# Nanobody design against a Lactuca pentacotripeptide-repeat region

The starting design is a 123-residue nanobody (VHH) for which modelling finds no reliable way to sit on its target, the pentacotripeptide-repeat region of a PRORP domain-containing protein from Lactuca. All structures and binding effects here are computed predictions, with no experimental measurements behind them.

Starting binder: QVQLVESGGGLVQAGGSLRLSCAASGFTFSIRAMGWYRQAPGKEREFVAAISASSGNTYYADSVKGRFTISRDNAKNTVYLQMNSLKPEDTAVYYCAVVIRDYSSGGDYHIYWGQGTQVTVSS

Target: MNSTGRMLPQIQHTNKTTYTYNTMIKTHLSNSNTNPQMALELYVKMKRNGINCDNYTYPFVLKACKMICGLWEGRQVHGEVMKAGFFDSDVFVRNGLIGMYFKCQQMSCSRILFDGFHGKDLVSWNLMLGGYAECRNMVEAQKLFDEMPERDVVSWSIMIDGN

This is the structural model for those sequences.
């Protein structure tokens, strides 16, 4: 897991330039005057310039896709993380994809992704709970809530507000 | 902006009662579920009770059912926890909480906590 520098098979391509782009992308998503379109433009520049993306890049890019409801952009990121192996190796990348798809009204895609991996964390479960609640599918939300191994304040709040 | 201020904690003998209050501001209280949580020394924060915004539905941890009652007063923006038949195991810092969804950040959930109020139950 990734405390400050998890080693991946492709990590030798991660450098100060990748770190700099990741920081710029994060900055455009982390203040009260966010600019998700600029974050996506920076991602495109990374790709165009041959700068390797890593497991810190994709969650921020997926957040930008989510903020603009950019399904096309999100699907391109999805293909990349699958090819590069980050879906299997990083829970933050998986959660980013799940959240992006449900915000783009692709709940079935979110469910397929959620069902297809091990090592779900509370964020994974709460994303799915929130997705079902937002779609007013409280039957499925309740089934998922009953299956959760742990519940936190977010889990409880989603179910209580949804009813 | 969002503020939750708990009060009413203190030292009480086993079998006694306390009433906690949580004054809320900075959000539309009447449309939000409210919850109480507690944290004993060296333990994780745990769910105690919650009350829905549409007011009537209450939820309790098994360890407090029948002894604790959550209620709310929307005119005063205040949620309450009546704690009866207190046991030494109820000793903890008690926190009020609300979860608010921030649509400007892509719909992320934000958890807001009060500062907590100490409840100590002596045997």
């Amino acid at each position: 897991m990734n405390s400050t520098g998890r080693m991946l098979p492709q990590i030798q391509h991660t450098n100060k330039t990748t770190y700099t782009y990741n920081t710029m992308i994060k900055t455009h998503l982390s203040n009260s005057n966010t600019n998700p379109q600029m974050a996506l433009e920076l991602y495109v520049k990374m790709k165009r310039n041959g700068i390797n993306c890593d497991n810190y890049t994709y969650p921020f890019v997926l957040k930008a896709c989510k903020m603009i409801c950019g399904l096309w952009e999100g699907r391109q990121v999805h293909g990349e993380v699958m090819k590069a192996g980050f879906f299997d190796s990083d829970v933050f990348v998986r959660n980013g994809l799940i959240g992006m798809y449900f915000k783009c009204q692709q709940m079935s895609c979110s469910r397929i992704l959620f069902d297809g991996f091990h090592g779900k964390d509370l964020v994974s479960w709460n994303l799915m709970l929130g997705g079902y609640a937002e779609c007013r599918n409280m039957v499925e939300a309740q089934k998922l809530f009953d299956e959760m191994p742990e519940r936190d304040v977010v889990s409880w709040s989603i179910m209580i507000d949804g009813n | 902006q969002v503020q939750l201020v708990e009060s009413g904690g203190g030292l009480v003998q086993a079998g006694g009662s306390l009433r906690l209050s949580c004054a809320a501001s900075g959000f539309t209280f009447s449309i939000r579920a409210m919850g109480w949580y507690r944290q004993a020394p060296g333990k994780e924060r745990e769910f105690v009770a919650a009350i829905s915004a549409s007011s009537g539905n209450t939820y309790y941890a098994d360890s407090v059912k029948g002894r604790f009652t959550i209620s709310r007063d929307n005119a005063k923006n205040t949620v309450y926890l009546q704690m009866n038949s207190l046991k030494p195991e109820d000793t903890a810092v008690y926190y009020c909480a609300v979860v608010i969804r921030d649509y400007s950040s892509g719909g992320d959930y934000h958890i807001y906590w009060g500062q907590g109020t100490q409840v100590t139950v002596s045997s």

Residues are numbered sequentially along each chain, not by an antibody scheme. Mutations are always in the binder, and each round is compared with the baseline, the best design up to that point.

## Round 1: V99L/Y103F/G106P

These CDR3 mutations lengthen V99, remove the hydroxyl of Y103 and replace flexible G106 with rigid proline. Without a settled starting pose, the old residues have no assignable contacts.

V99L/Y103F/G106P versus the baseline on predicted binding: advantage to the baseline. The variant also lacks a settled pose, so contacts cannot explain the difference. The starting design stays.

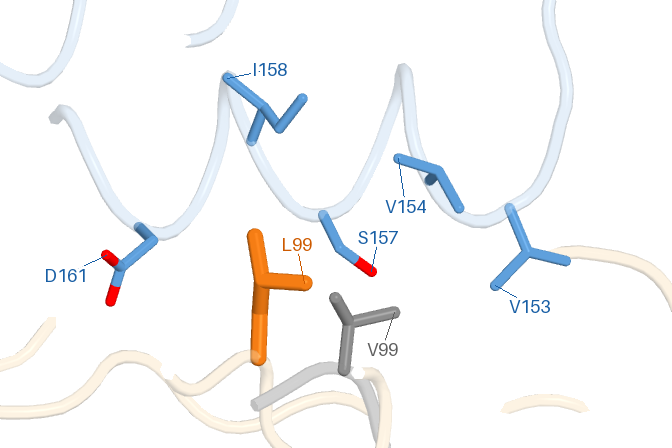
V99L with target V153, V154, S157, I158 and D161, showing the old side chain in gray, the new in orange and target residues in blue. Only one of the repeated predictions is pictured each time, with dashes for its possible hydrogen bonds; only those that persist from model to model count as bonds in the text.

## Round 2: R32K

In CDR1, R32 becomes lysine, keeping the positive charge on a smaller end group. The arginine has no defined partner.

The R32K variant is predicted to engage the target more strongly than the baseline does. The binder now takes a definite pose, with K32 in a salt bridge to target D161. Since the charge is unchanged, lysine's shape or reach probably suits this spot better. R32K is carried forward.

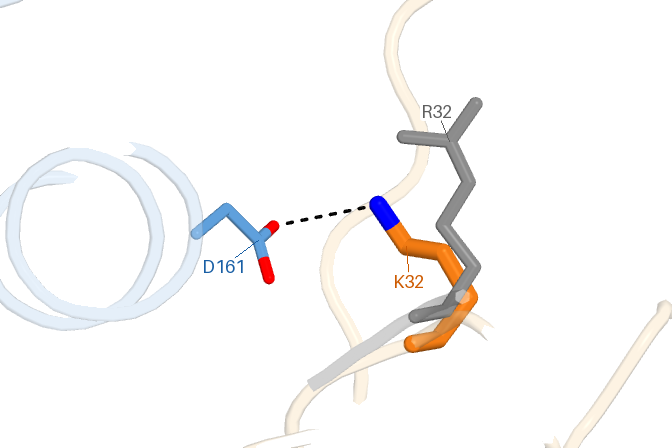
R32K beside target D161.

## Round 3: K32G/D108R/Y109R

K32 forms the salt bridge with target D161. In CDR3, D108 grazes target M7 and K66, while Y109 rests against target V154 and I158.

The modelled interface after K32G/D108R/Y109R is plausibly far less stable, and no reliable pose remains. Glycine cannot supply the salt bridge, and R108 may be repelled by target K66, but the individual effects cannot be separated. The set is dropped.

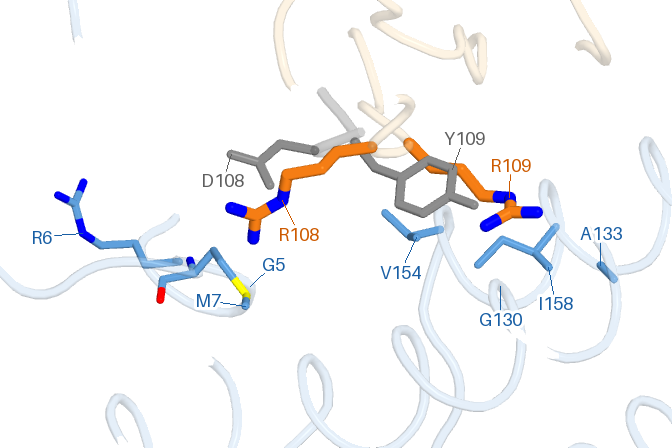
Y109R and D108R laid onto the earlier design's pose, with target G5, R6, M7, G130, A133, V154 and I158.

## Round 4: Y59L

Y59 in CDR2 lies against target I160. Leucine keeps a hydrophobic side chain but gives up the ring and hydroxyl.

The prediction flags Y59L for a possible affinity loss. The variant cannot be placed with confidence, which suggests that leucine lacks the reach or broad face needed to cover this patch. Y59 stays.

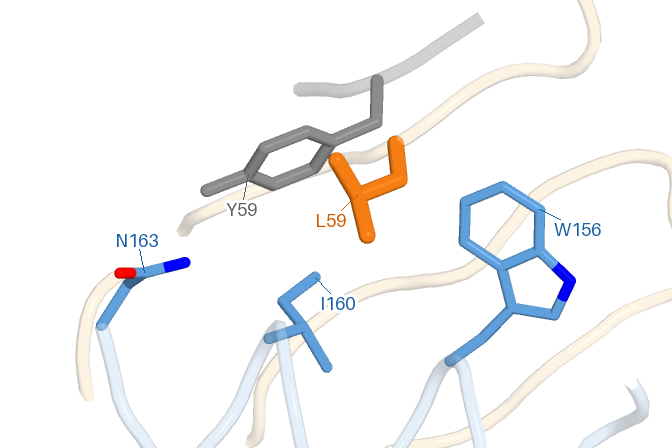
Y59L with target W156, I160 and N163.

## Round 5: A50L

A50, also in CDR2, makes only slight contact with target I160. Leucine adds hydrophobic bulk there.

Against the baseline, A50L likely loses on predicted binding, and by a wide margin. No dependable pose is found. The space may fit little more than a methyl group, so that leucine holds the surfaces apart. A50 is retained.

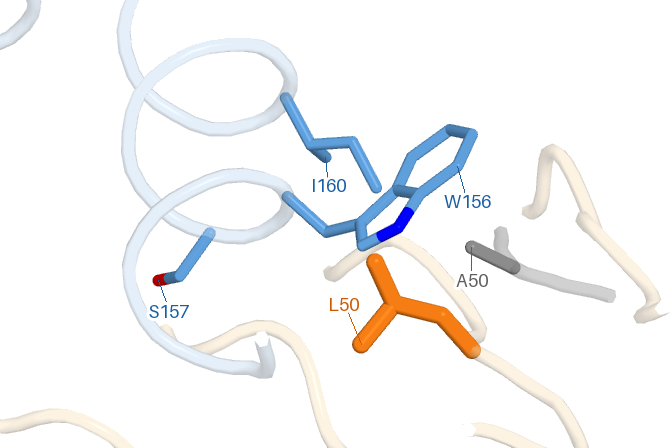
A50L with target W156, S157 and I160.

## Round 6: S104K/S105M

Adjacent CDR3 serines receive long side chains. S104 brushes target M67, and S105 brushes target K63.

S104K/S105M versus the baseline on computed binding: about a tie. K104 still only brushes target M67, but M105 settles against target S30, N31 and T34, and binder D108 gains a salt bridge to target K63. The contacts do not explain why these additions bring no clear benefit. Neither mutation is kept.

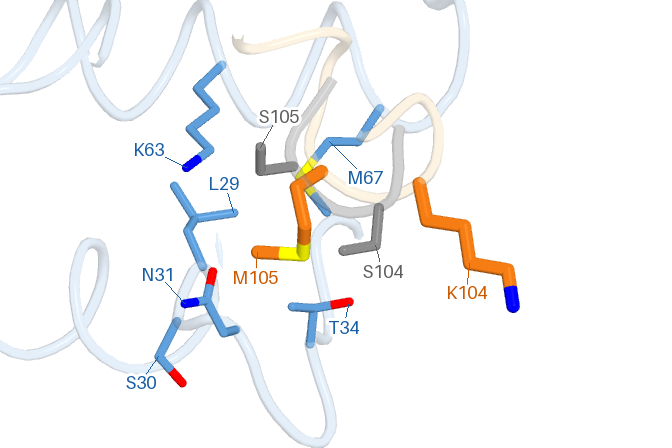
S105M and S104K with target L29, S30, N31, T34, K63 and M67.

## Round 7: H110Y

H110 in CDR3 has no persistent contact with the target. Tyrosine puts a larger aromatic ring in its place.

The H110Y variant is expected to engage the target more strongly than the baseline does. Y110 has no lasting target partner either, although binder framework residue W113 now meets target M1. The benefit may be indirect, perhaps through the shape of CDR3. H110Y joins R32K in the baseline.

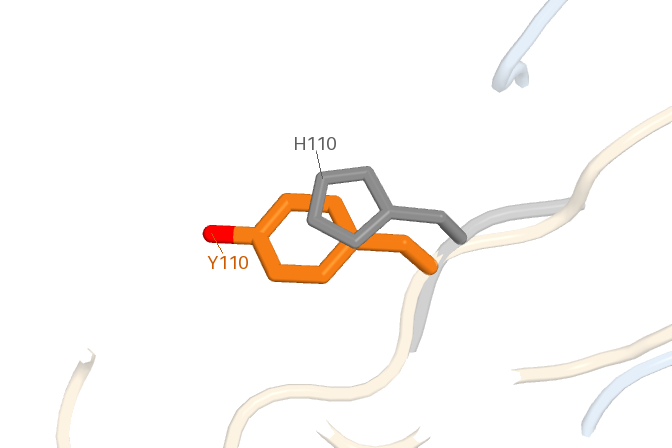
H110Y, with no target residue near enough to draw.

## Round 8: S52G/S105K/Y109R

S52 in CDR2 skims target I160. In this baseline, S105 lightly touches target N31, K63, K66 and M67, and Y109 covers target G130, V154 and I158.

The predicted interface after S52G/S105K/Y109R is plausibly more stable. G52 still skims target I160, and K105 rests on target S30 and T34. R109 keeps the packing against target V154 and I158 and adds a hydrogen bond to the backbone of target N163. Binder W113 loses its contact with target M1.

Arginine may suit this site because its hydrocarbon stem can cover nonpolar residues while its tip reaches a backbone oxygen. No mutation can be credited alone, and all three are carried forward.

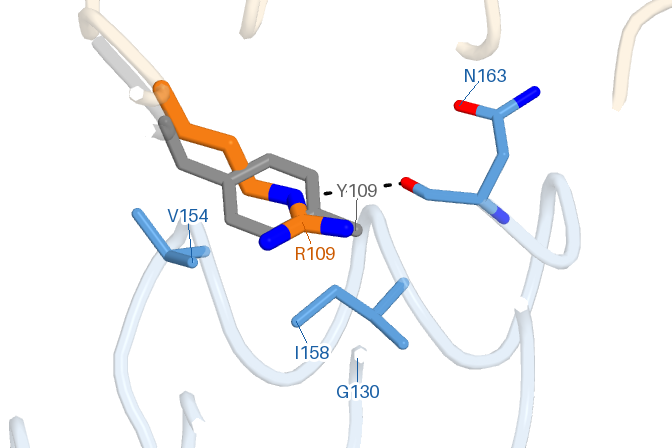
Y109R with target G130, V154, I158 and N163.

## Round 9: I31R/Y112G

I31 in CDR1 is in marginal contact with target D161, and Y112 in CDR3 leans on target M1.

I31R/Y112G is flagged for a possible large loss of predicted affinity. The pose becomes uncertain, even though arginine could in principle pair with the nearby aspartate. Removing the tyrosine ring may loosen the base of CDR3, or R31 may disturb CDR1. The baseline stands.

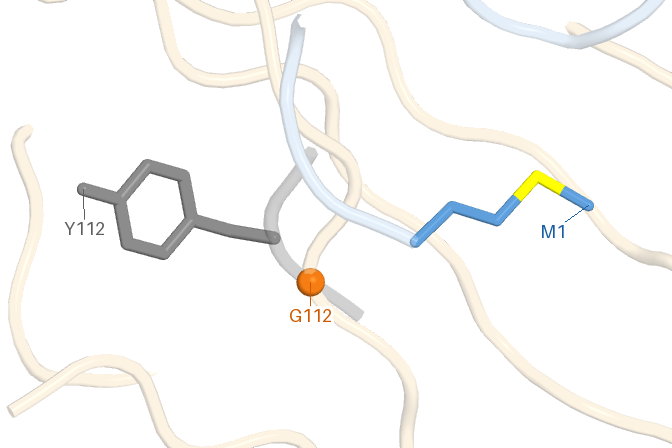
Y112G beside target M1.

## Round 10: K32H/K105Y/G106D

In the current model, K32 only grazes target D161. K105 lies against target S30 and T34, and G106 sits at the edge of target K66, M67 and K103.

Against the baseline, K32H/K105Y/G106D likely loses heavily on modelled binding, leaving no trustworthy pose. Histidine is shorter than lysine and mostly neutral, tyrosine is less adaptable in shape, and aspartate restricts a backbone that may need glycine's freedom. Any of these could contribute, and none is kept.

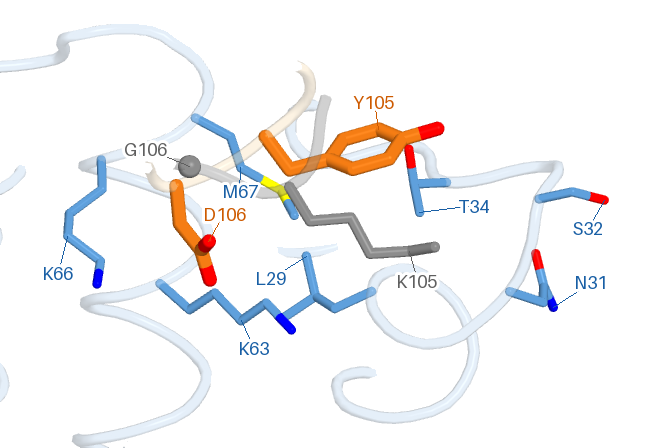
K105Y and G106D with target L29, N31, S32, T34, K63, K66 and M67.

## Round 11: V99Y/S104P/Y110F

Within CDR3, V99 nestles against target V153, V154 and S157, and S104 brushes target T34 and M67. Y110 by now contacts target M1 and S3.

V99Y/S104P/Y110F versus the baseline on predicted binding: a large advantage to the baseline, which stays. The variant has no clear placement. Tyrosine may overfill the valine's site, though a loop stiffened by proline or the missing hydroxyl at 110 could also matter.

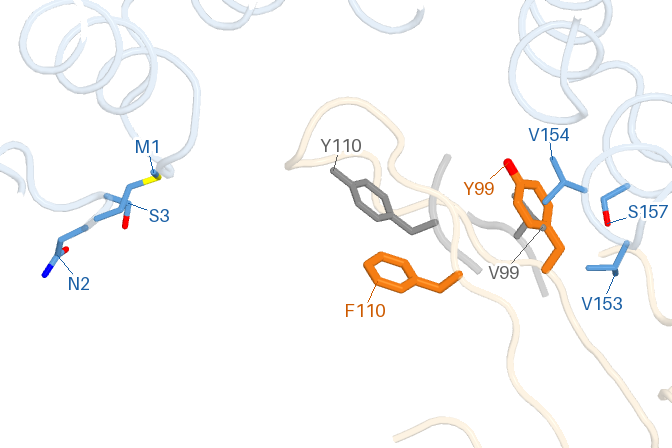
V99Y and Y110F with target M1, N2, S3, V153, V154 and S157.

## Round 12: A33L/V99L/I111K

A33 in CDR1 touches target I160 and hydrogen-bonds through its backbone to target D161. V99 and I111 in CDR3 share target V153 and V154, with V99 also reaching target S157. I111 makes a backbone-to-backbone hydrogen bond with target N2.

The A33L/V99L/I111K variant is predicted to engage the target far less strongly than the baseline does, and its pose is unresolved. The leucines may crowd closely fitted sites, while lysine brings a charge to a nonpolar patch. The set is discarded.

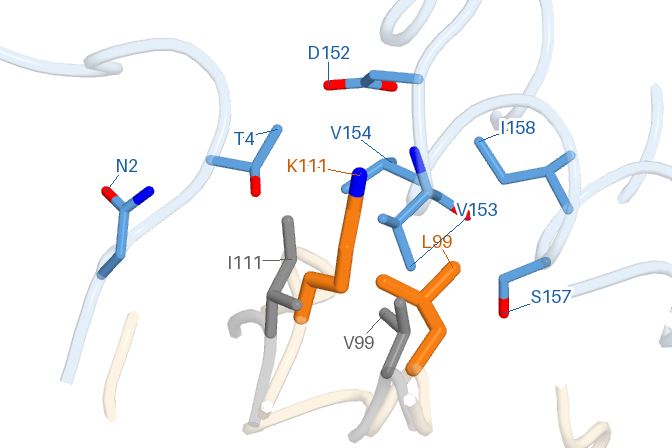
I111K and V99L laid onto the earlier design's pose, with target N2, T4, D152, V153, V154, S157 and I158.

## Round 13: A33G/I111A

Here the side chains shrink at A33, which contacts target I160 and D161, and at I111, which contacts target N2, V153 and V154.

The computed interface after A33G/I111A is plausibly more stable. G33 keeps the backbone hydrogen bond to target D161, while A111 only skims target T4 and V153 and no longer bonds to target N2. Binder A50 now packs against target I160. Less bulk may let the binder seat more closely, though the share of each mutation is unknown. Both enter the baseline.

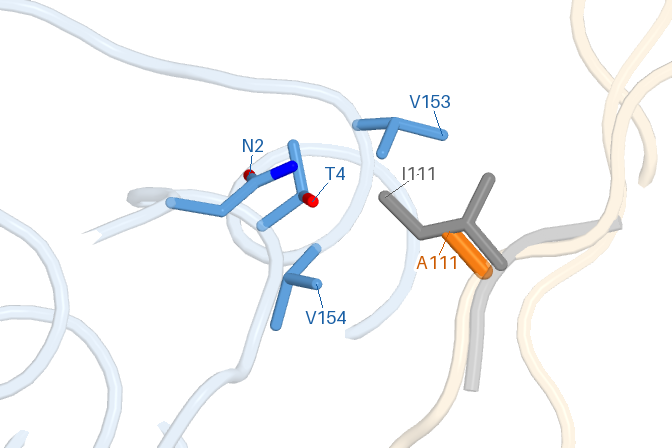
I111A with target N2, T4, V153 and V154.

## Round 14: G106N

G106 in CDR3 lightly touches target K66, M67 and K103. Asparagine adds a polar side chain and limits backbone freedom.

The prediction flags G106N for a possible affinity loss. N106 makes the same faint contacts, but binder D108 loses its salt bridges with target K63 and K66. Glycine probably permits a loop shape that presents D108 to those lysines, and it stays.

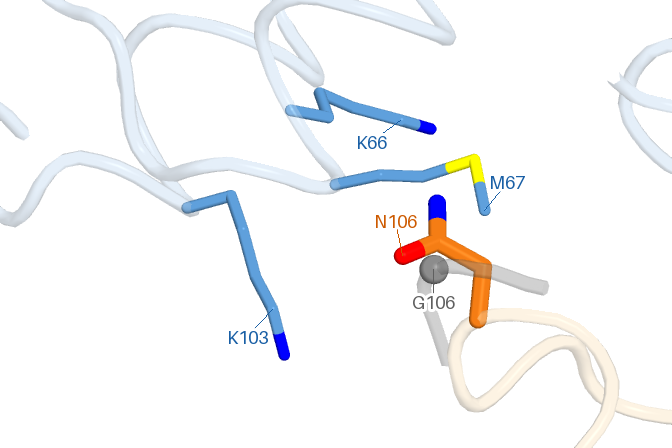
G106N with target K66, M67 and K103.

## Round 15: G52L/Y59T/A111L

G52 just reaches target I160, Y59 lies across target W156 and I160, and A111 skims target T4 and V153.

Against the baseline, G52L/Y59T/A111L likely loses by a long way on predicted binding. No convincing pose emerges. Threonine probably cannot replace the aromatic surface of Y59, and the leucines may add obstructive bulk. The baseline is unchanged.

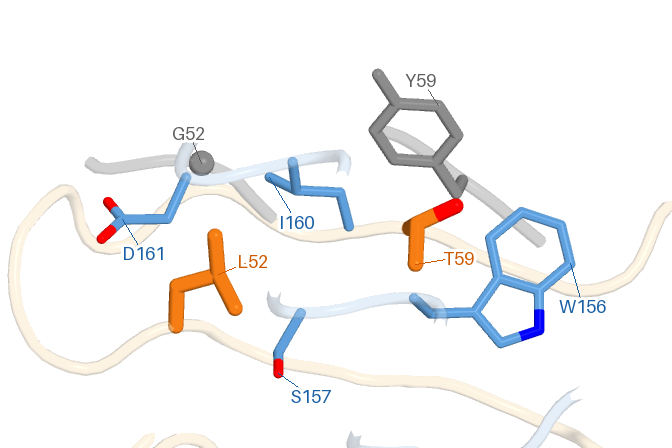
Y59T and G52L with target W156, S157, I160 and D161.

## Round 16: D108W

D108 in CDR3 forms salt bridges with target K63 and K66. Tryptophan replaces its negative charge with a large neutral ring system.

D108W versus the baseline on computed binding: a large advantage to the baseline. W108 finds no steady partner, and binder R109 loses its hydrogen bond to the backbone of target N163, although binder Y59 gains a hydrogen bond to that residue. The lost charge pairing is the likely main cost. D108 is retained.

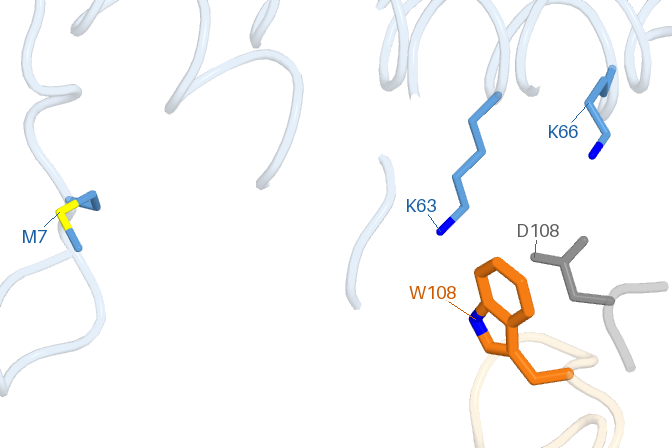
D108W with target M7, K63 and K66.

## Round 17: S104N

S104 in CDR3 makes glancing contact with target T34 and M67. Asparagine is somewhat larger and also polar.

The S104N variant is expected to engage the target about as strongly as the baseline does. N104 makes the same glancing contacts, as might be expected at a peripheral position. The baseline keeps serine.

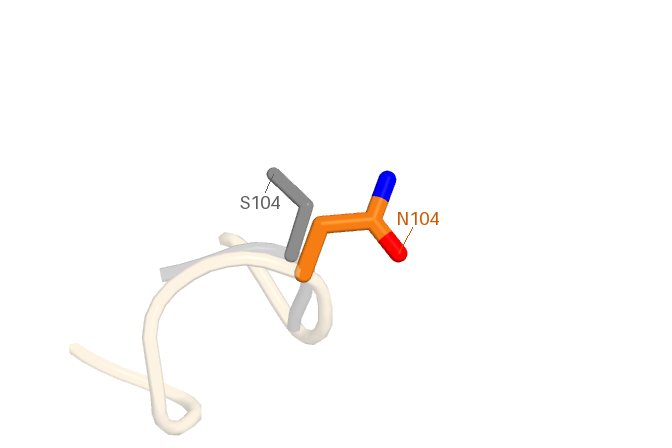
S104N, with no target residue close enough to show.

## Round 18: I51L/R109M

I51 in CDR2 grazes target I160. R109 lies along target V154 and I158 and hydrogen-bonds to the backbone of target N163.

The modelled interface after I51L/R109M is plausibly much less stable, with no well-defined pose. Methionine lacks the hydrogen-bonding tip of arginine or the earlier tyrosine, which may matter, but I51L could also shift CDR2. Neither is adopted.

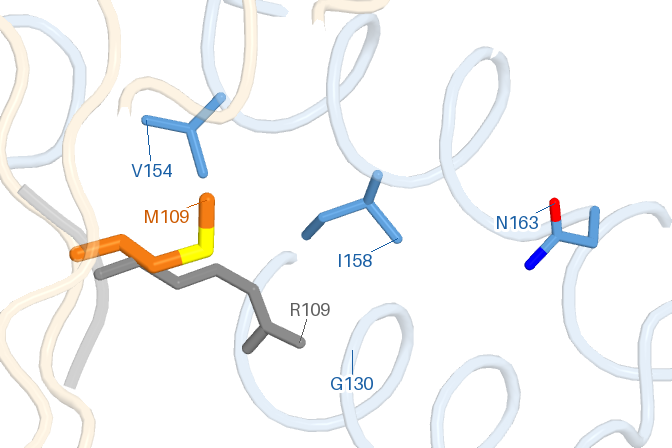
R109M with target G130, V154, I158 and N163.

## The final design

The best design comes from round 13 and carries R32K/A33G/S52G/S105K/Y109R/H110Y/I111A. It is predicted to bind far better than the start, with moderate confidence in the modelled interface.

Final binder: QVQLVESGGGLVQAGGSLRLSCAASGFTFSIKGMGWYRQAPGKEREFVAAIGASSGNTYYADSVKGRFTISRDNAKNTVYLQMNSLKPEDTAVYYCAVVIRDYSKGGDRYAYWGQGTQVTVSS

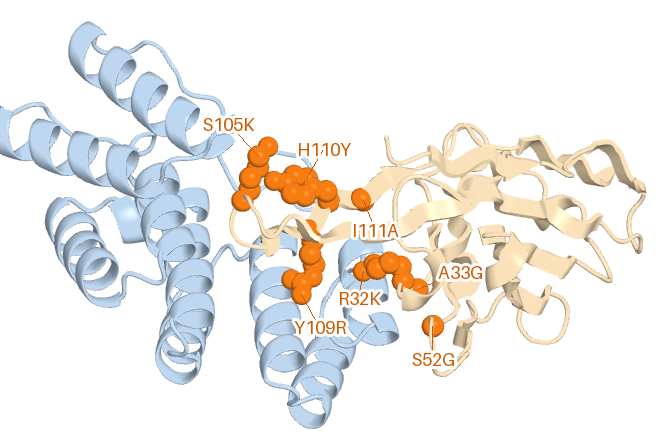
The whole final complex, with the target pale blue, the binder pale orange and side chains that differ from the start as orange spheres.

## What this target wants from a binder

The predictions favor close hydrophobic cover of the target's helical stretch from V153 to I160. Binder framework residues Y37 and W113 meet target V153, binder F47 and Y59 meet target W156, and binder A50 and Y59 meet target I160. Compact V99 fits against target V153, V154 and S157. Alanine is favored over leucine at binder position 50, and small residues also appear to suit 33, 52 and 111, though that evidence comes from combined mutations.

Around this core, the predictions favor complementary charges: binder K32 with target D161, binder R101 with target E134 despite nearby target K103, and binder D108 with target K63 and K66, apparently helped by binder G106. Binder R109 combines nonpolar packing with a hydrogen bond to the target backbone. A long, flexible side chain at binder position 105 reaches target S30 and T34. Elsewhere in CDR3, tyrosine is preferred to histidine at 110, and 104 tolerates other polar residues.

The predictions argue against adding bulk at binder position 50 and probably 99, removing the ring at 59, replacing glycine at 106, or giving up the acid at 108.